Our target was A2390_00830, a protein of the UPF0102 family from Candidatus Liptonbacteria, or possibly a single domain of it.

Target sequence: MAFHLKIGKLGEELACGYLKESGYKLVERNWGKKFGEIDIIAINTSKILVFVEVKTIKVYAKSFGDNSANLLISPEDNLTKAKLIKLKKICEFYANLHPELVKDAGWRIDLVAVVVNEKKVKVRHYKNIGI

We began with an 87-residue minibinder: MSYFSFEAEGFTFYYFRDPDSSPDEPDKLPIILPAGDTADPEDLKPKEEFRDGDNIVKIFKDKNGNERIILTITDDGDLIITPIPPQ

The site combined a helix near the target's N-terminus with a strand and loop near its C-terminus. At the outset, the binder's Phe6, Ala8 and Phe13 rested against target Leu10, while its Leu79 and Ile81 formed backbone hydrogen bonds with target Val123 and Val121.

A script chose the substitutions, and each design was compared with the parent sequence, meaning the best one up to that point. Every structure and outcome here was a computational prediction, and none was verified by experiment.

## Design 1: F11Y

F11Y was predicted to be deleterious, and the parent sequence stayed. Phe11, on the binder's second strand, had lain against target Val116 and the stretch from Glu118 to Val121. Tyrosine added only a hydroxyl, yet the complex could no longer be modelled with confidence, leaving no contacts to tell us why.

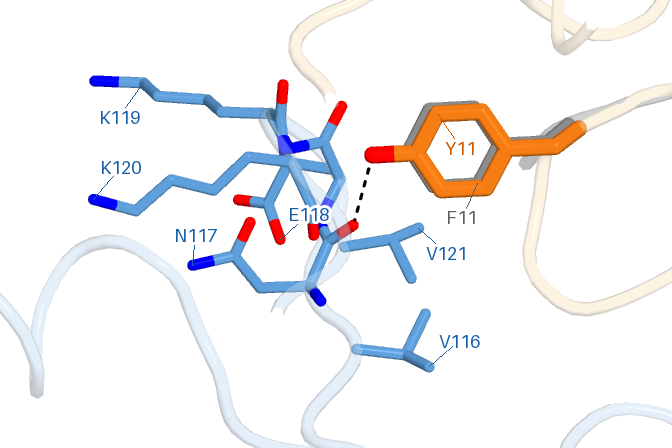
F11Y beside target Val116 through Val121, with the old side chain in gray, the new one in orange and target residues in blue. Each close-up shows one of several predicted models, with close polar atoms joined by dashes; the discussion ignores those that don't recur across predictions.

## Design 2: F13Y, D27P, D54N, I73R

Together, F13Y, D27P, D54N and I73R were predicted to be beneficial, giving us a new parent sequence. On the binder's second strand, Tyr13 kept phenylalanine's contacts with target Leu10 and Leu14 but lost Val121. Proline at loop position 27 gave up a salt bridge to target Lys20, which the binder's Glu25 took over, and its Pro26 now met target Leu26.

Position 54 stayed out of the interface, while Arg73, on the sixth strand, just reached target Tyr18, Glu21 and Ser22, where isoleucine had made no lasting contact. We could not divide the credit among the four.

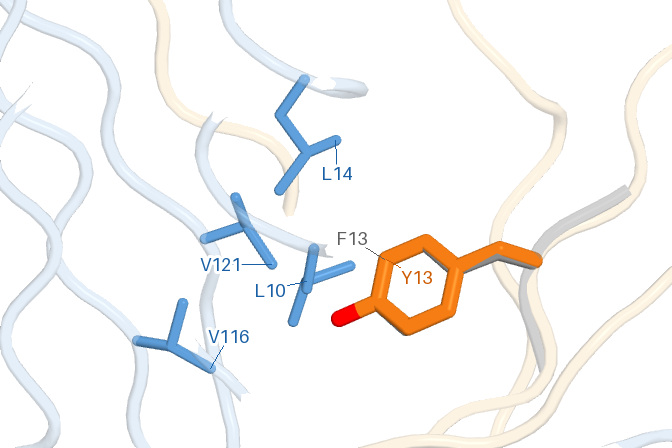
F13Y with target Leu10, Leu14, Val116 and Val121.

## Design 3: Y15F

Y15F was predicted to be beneficial and was carried forward. Tyr15, also on the second strand, had only grazed target Glu13 and Leu14, whereas phenylalanine settled against Leu10 and Glu13. Without a hydroxyl to accommodate, the ring probably sat more easily on the helix. The binder's Tyr13 and Ile32 also gained contact with target Val121, although its first strand lost contacts with target Phe3 and His4.

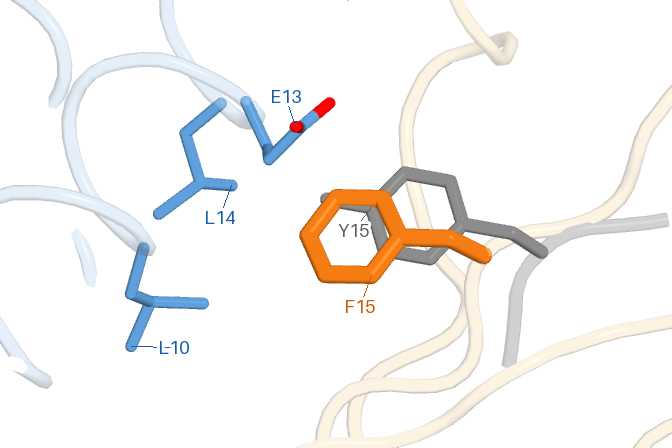
Y15F with target Leu10, Glu13 and Leu14.

## Design 4: E7N

The prediction for E7N was neutral, so we kept the parent sequence. Neither glutamate nor asparagine at this first-strand position held a steady contact with the target, which probably explained why the charge mattered little.

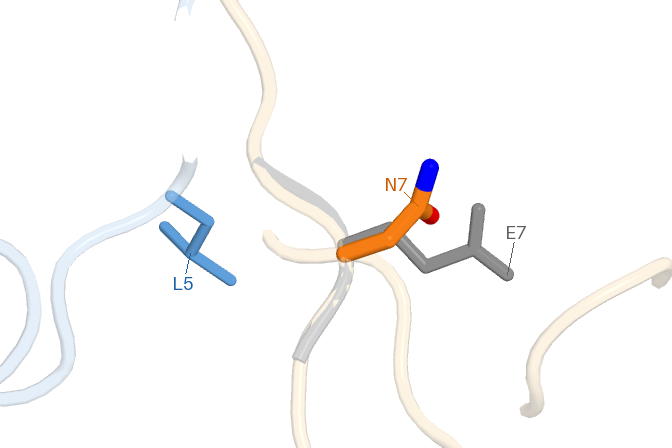
E7N near target Leu5.

## Design 5: F11Y, K28G, T72I, T82I

Combining F11Y, K28G, T72I and T82I was predicted to be neutral, and none was retained. Tyr11 hydrogen-bonded to the backbone of target Glu118, but packed against that residue alone instead of the whole loop. The binder's positions 28 and 82 stayed at the fringe of the interface, and 72 outside it.

Elsewhere, the binder's Phe15 gained target Leu14 as its Tyr13 lost it. Tyrosine at 11 could evidently be accommodated in this background, though gains and losses among the substitutions may have cancelled.

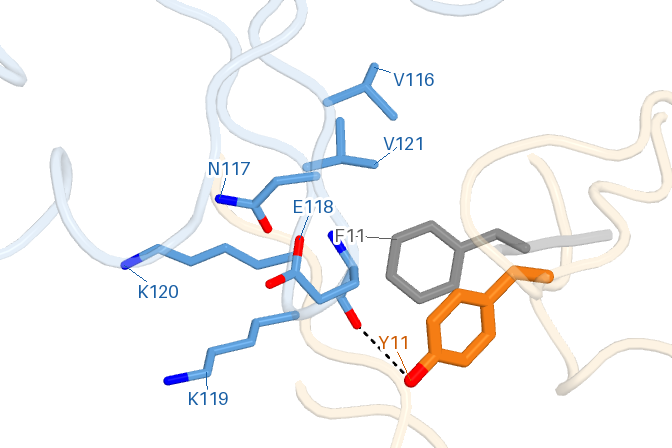
F11Y with target residues Val116 through Val121.

## Design 6: F11W

F11W also came out neutral in the prediction, leaving the parent sequence in place. Like tyrosine, tryptophan traded phenylalanine's broad contact for packing on target Glu118 and a hydrogen bond to its backbone. The binder's Glu9 ended up near the like charge of Glu118, and its Glu25 lost the salt bridge to target Lys20. There seemed to be room for a larger ring, but no net reward.

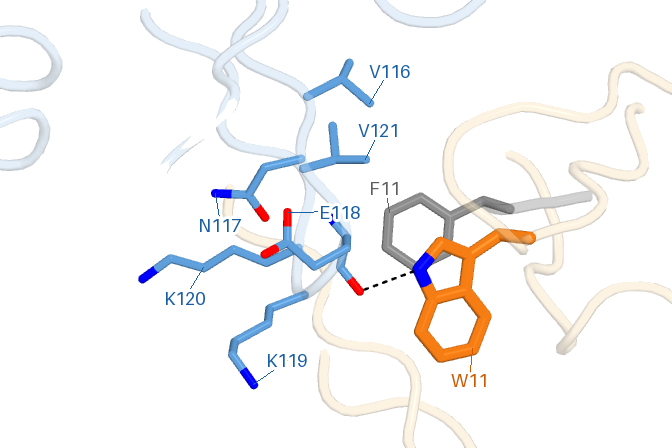
F11W against the target segment from Val116 to Val121.

## Design 7: R73D

R73D was predicted to be strongly deleterious and was discarded. In the parent sequence, Arg73 formed a salt bridge with target Glu21 and a hydrogen bond with Ser22. Aspartate made neither, and the binder's Lys58 lost its own salt bridge to Glu21. A short, acidic side chain presumably lacked both the reach and the charge that this end of the helix favored.

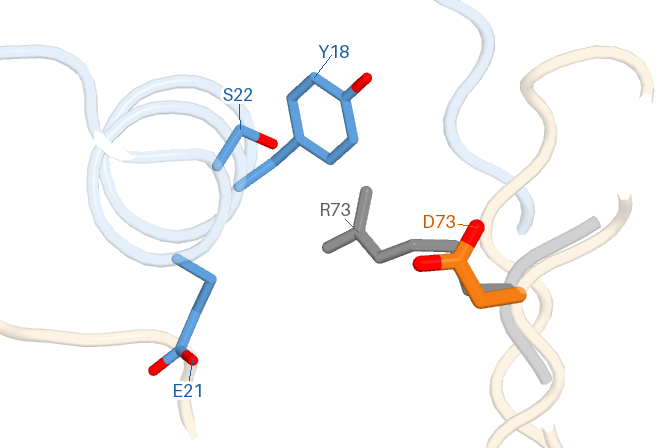
R73D with target Tyr18, Glu21 and Ser22.

## Design 8: P27A

For P27A the predicted effect was neutral, and proline stayed. Pro27 had rested on target Glu13, while alanine merely brushed Cys16, Gly17 and Lys20. Neither that contact nor proline's rigidity seemed essential to this binder loop.

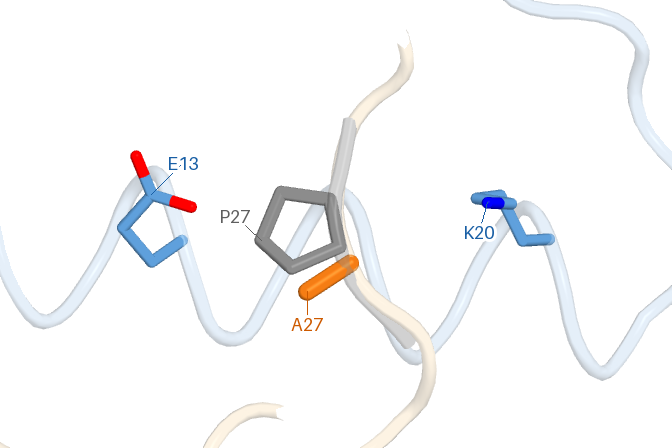
P27A with target Glu13 and Lys20.

## Design 9: L79G

We set aside L79G, which was predicted to be highly deleterious. Leu79, on the binder's seventh strand, had packed against target Tyr18 while its backbone paired with Val123. With glycine, no reliable binding arrangement emerged. Glycine offers no side chain to bury and is a poor strand former, so it plausibly undermined both roles.

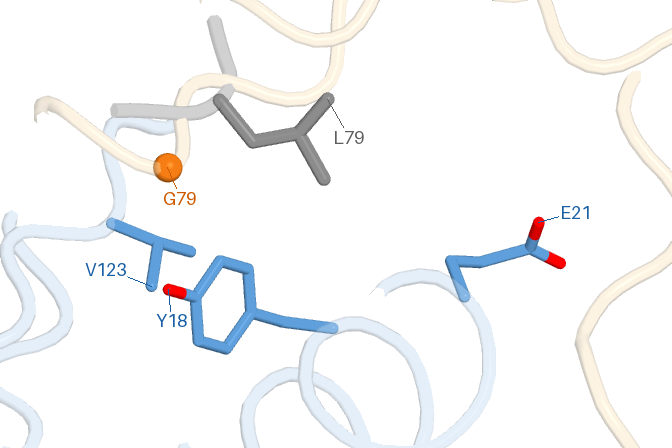
L79G with target Tyr18, Glu21 and Val123.

## Design 10: I80K

I80K was likewise predicted to be strongly deleterious, and was dropped. Ile80, next along that strand, had lain against target Lys120 and Lys122, whose long hydrocarbon stems can support nonpolar packing. The variant could not be placed with confidence, perhaps because it brought a positive charge between those lysines.

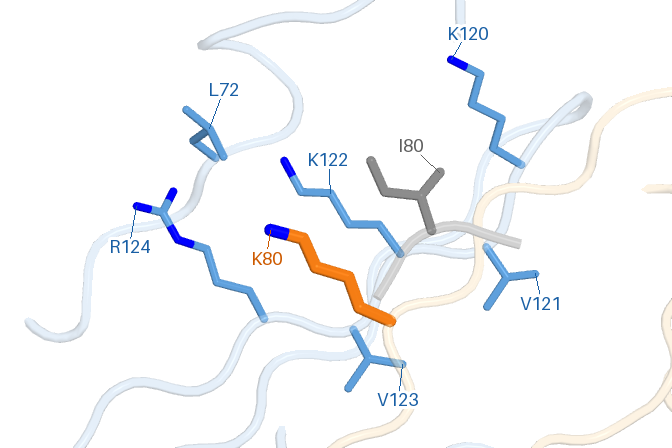
I80K laid onto the parent's pose, with target Leu72 and Lys120 through Arg124.

## Design 11: P83G

With P83G, the prediction was markedly deleterious, and the parent sequence stood. Pro83, at the end of the seventh strand, had only skimmed target Lys119, yet the glycine variant gave no dependable complex. So slight a contact did not explain the result. Proline may instead have helped hold the strand's shape.

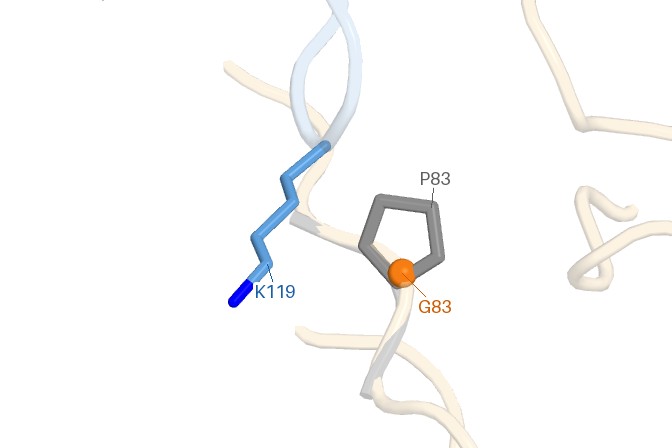
P83G beside target Lys119.

## Design 12: E9D, P26L, G77Y, L79V

The set E9D, P26L, G77Y and L79V was predicted to be severely deleterious and was not kept. In the binder's loops, Glu9 had formed a salt bridge with target Lys58, and Pro26 had packed on target Cys16 and Leu26. On the seventh strand, Gly77 had hydrogen-bonded through its backbone to target Tyr18, which Leu79 also covered.

The variant had no trustworthy pose. Shortening positions 9 and 79, loosening the loop or crowding position 77 could each have contributed, and we could not single one out.

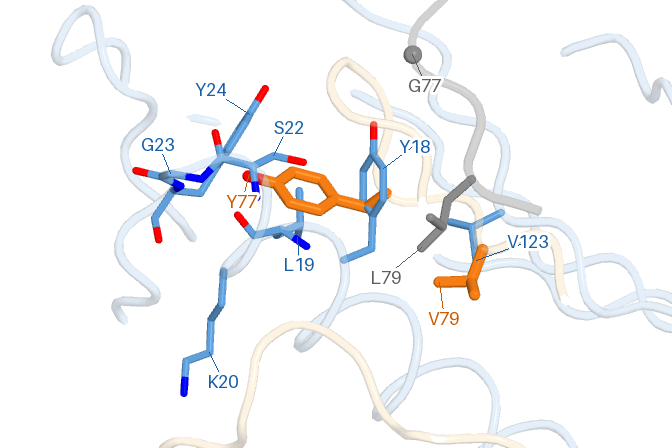
G77Y and L79V laid onto the parent's pose, with target Tyr18, Leu19, Lys20, Ser22, Gly23, Tyr24 and Val123.

## Design 13: Y13F, F15R, K28H, T82P

Y13F, F15R, K28H and T82P, made together, were predicted to be strongly deleterious, so we left them behind. The binder's Tyr13 and Phe15 had covered target Leu10, with Tyr13 extending to Leu14 and Val121, while its Lys28 and Thr82 were peripheral. No convincing complex remained. Arginine may have suited that nonpolar patch poorly, and proline, lacking a backbone amide hydrogen, may have disturbed the seventh strand, but neither was tested alone.

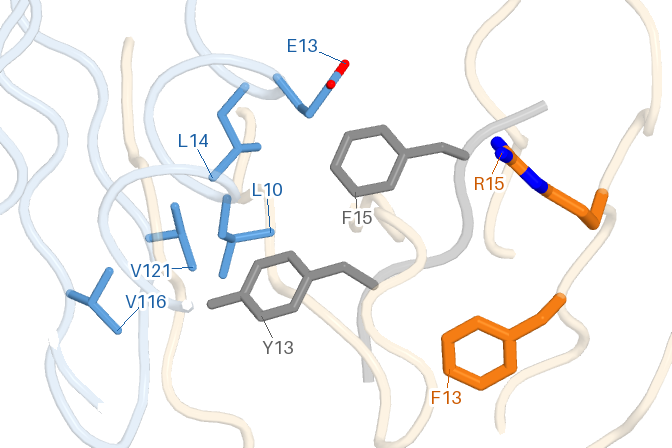
Y13F and F15R laid onto the parent's pose, with target Leu10, Glu13, Leu14, Val116 and Val121.

## Design 14: Y13F, K28Y, L29T, R73I

The group Y13F, K28Y, L29T and R73I was predicted to be deleterious by a wide margin and was rejected. The binder adopted a different pose. Its residue 13 moved from target Leu10, Leu14 and Val121 to Phe3 and Leu5, and its residue 73 left target Glu21 and Ser22 for Glu118.

In the loop, Thr29 lost leucine's contact with target Gly17. Tyr28, unlike the peripheral lysine, packed on target Leu14 and Val123 and hydrogen-bonded to Glu21 and Val121. Those new contacts apparently did not make up for the old interface, and no single substitution could be blamed.

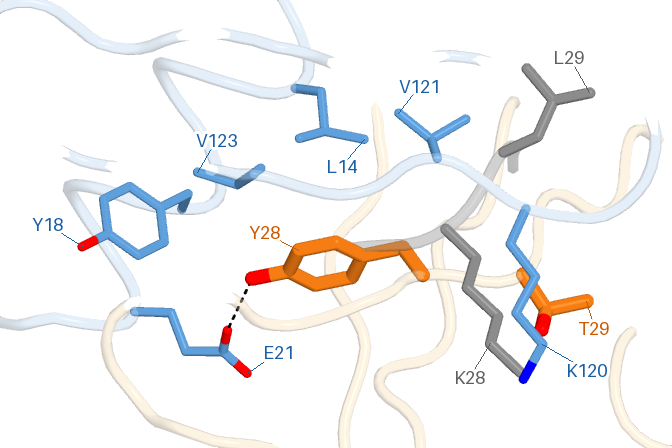
K28Y and L29T, with the old binder laid onto the new pose, near target Leu14, Tyr18, Glu21, Lys120, Val121 and Val123.

## Design 15: F11K

F11K was predicted to be highly deleterious, and phenylalanine stayed. Where the ring had spanned target Val116 to Val121, lysine gave no credible complex. It probably suffered both from losing the flat aromatic surface and from bringing positive charge near target Lys119 and Lys120.

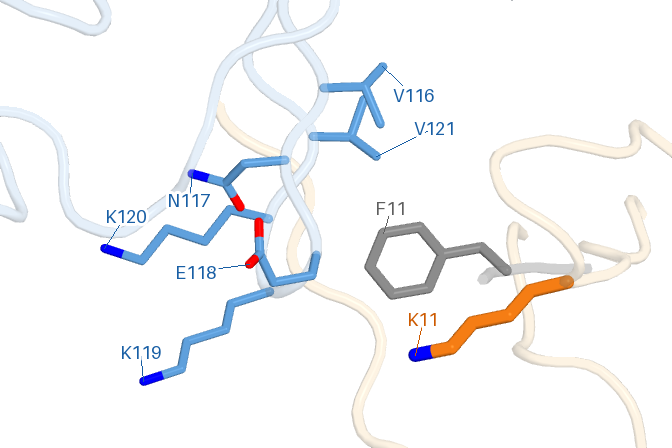
F11K laid onto the parent's pose, with target Val116 through Val121.

## Design 16: I81E

A strongly deleterious effect was predicted for I81E, which was not adopted. The backbone hydrogen bond from this seventh-strand position to target Val121 survived, so the contacts did not account for the drop. Glutamate favors strands less than isoleucine does, and its charge may have been costly beside the valine.

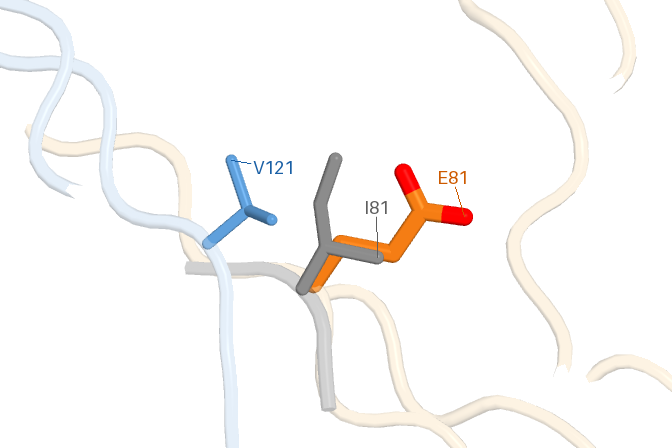
I81E with target Val121.

## Design 17: K28G

On its own, K28G was predicted to be beneficial, and it entered the parent sequence. Lysine and glycine alike made only glancing contact with target Gly17 and Lys20. The changes came elsewhere: the binder's Phe6 gained target Glu13 and its Phe15 gained Leu14, while its Phe11 lost Val121. Glycine may have let the loop relax, or relieved repulsion from Lys20. Its benefit had not shown among the other substitutions of design 5.

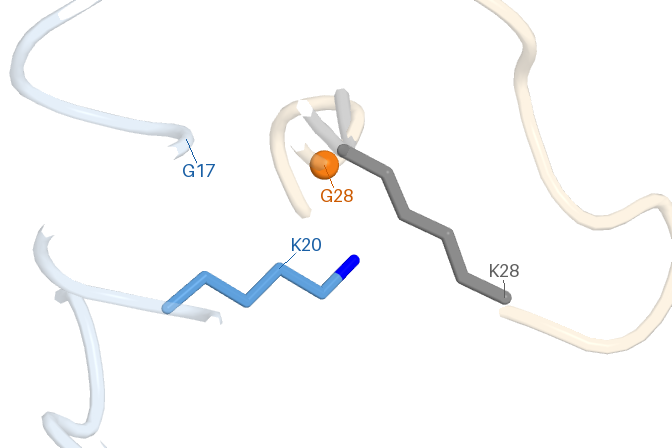
K28G with target Gly17 and Lys20.

## What this target wanted

That design was the best overall, predicted to be far better than the start and to form a confidently modelled interface. It carried F13Y, Y15F, D27P, K28G, D54N and I73R.

Final sequence: MSYFSFEAEGFTYYFFRDPDSSPDEPPGLPIILPAGDTADPEDLKPKEEFRDGNNIVKIFKDKNGNERIILTRTDDGDLIITPIPPQ

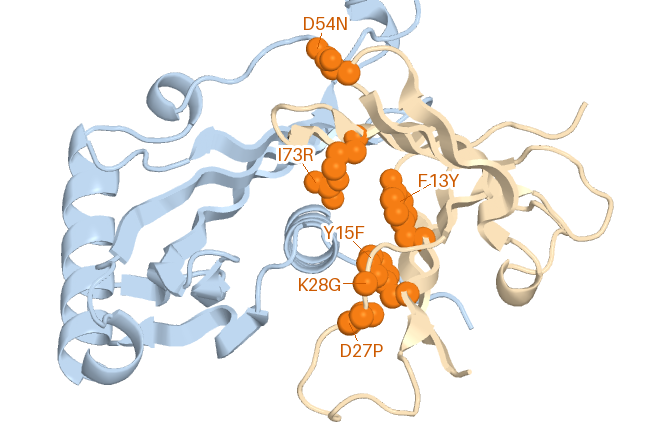
The whole final complex, with the target in pale blue, the binder in pale orange and side chains that differ from the start as orange spheres.

The predictions favored aromatic cover for the target's helix, with binder Phe6, Tyr13 and Phe15 gathered around Leu10 and the latter two also meeting Leu14. At 15, phenylalanine was preferred to tyrosine. Against the target's Glu118 to Lys120 loop, position 11 did well with phenylalanine and tolerated tryptophan, while tyrosine gave mixed results.

They also favored a firm, nonpolar binder strand paired with target Val121 and Val123: Leu79 against Tyr18, Ile80 against Lys122, and Ile81, with Pro83 at its end. Around this core, the modelled charges were complementary. The binder's Arg73 and Lys58 lay by target Ser22 and Glu21, and its Glu9, Glu25 and Asp78 met target Lys58, Lys20 and Arg124, respectively, although only position 73 among these was tested alone.

Glycine was favored at binder position 28, and positions 7 and 27 tolerated the changes tried. What the predictions warned against was glycine at 79 or 83, lysine at 11 or 80, and an acidic side chain at 73 or 81.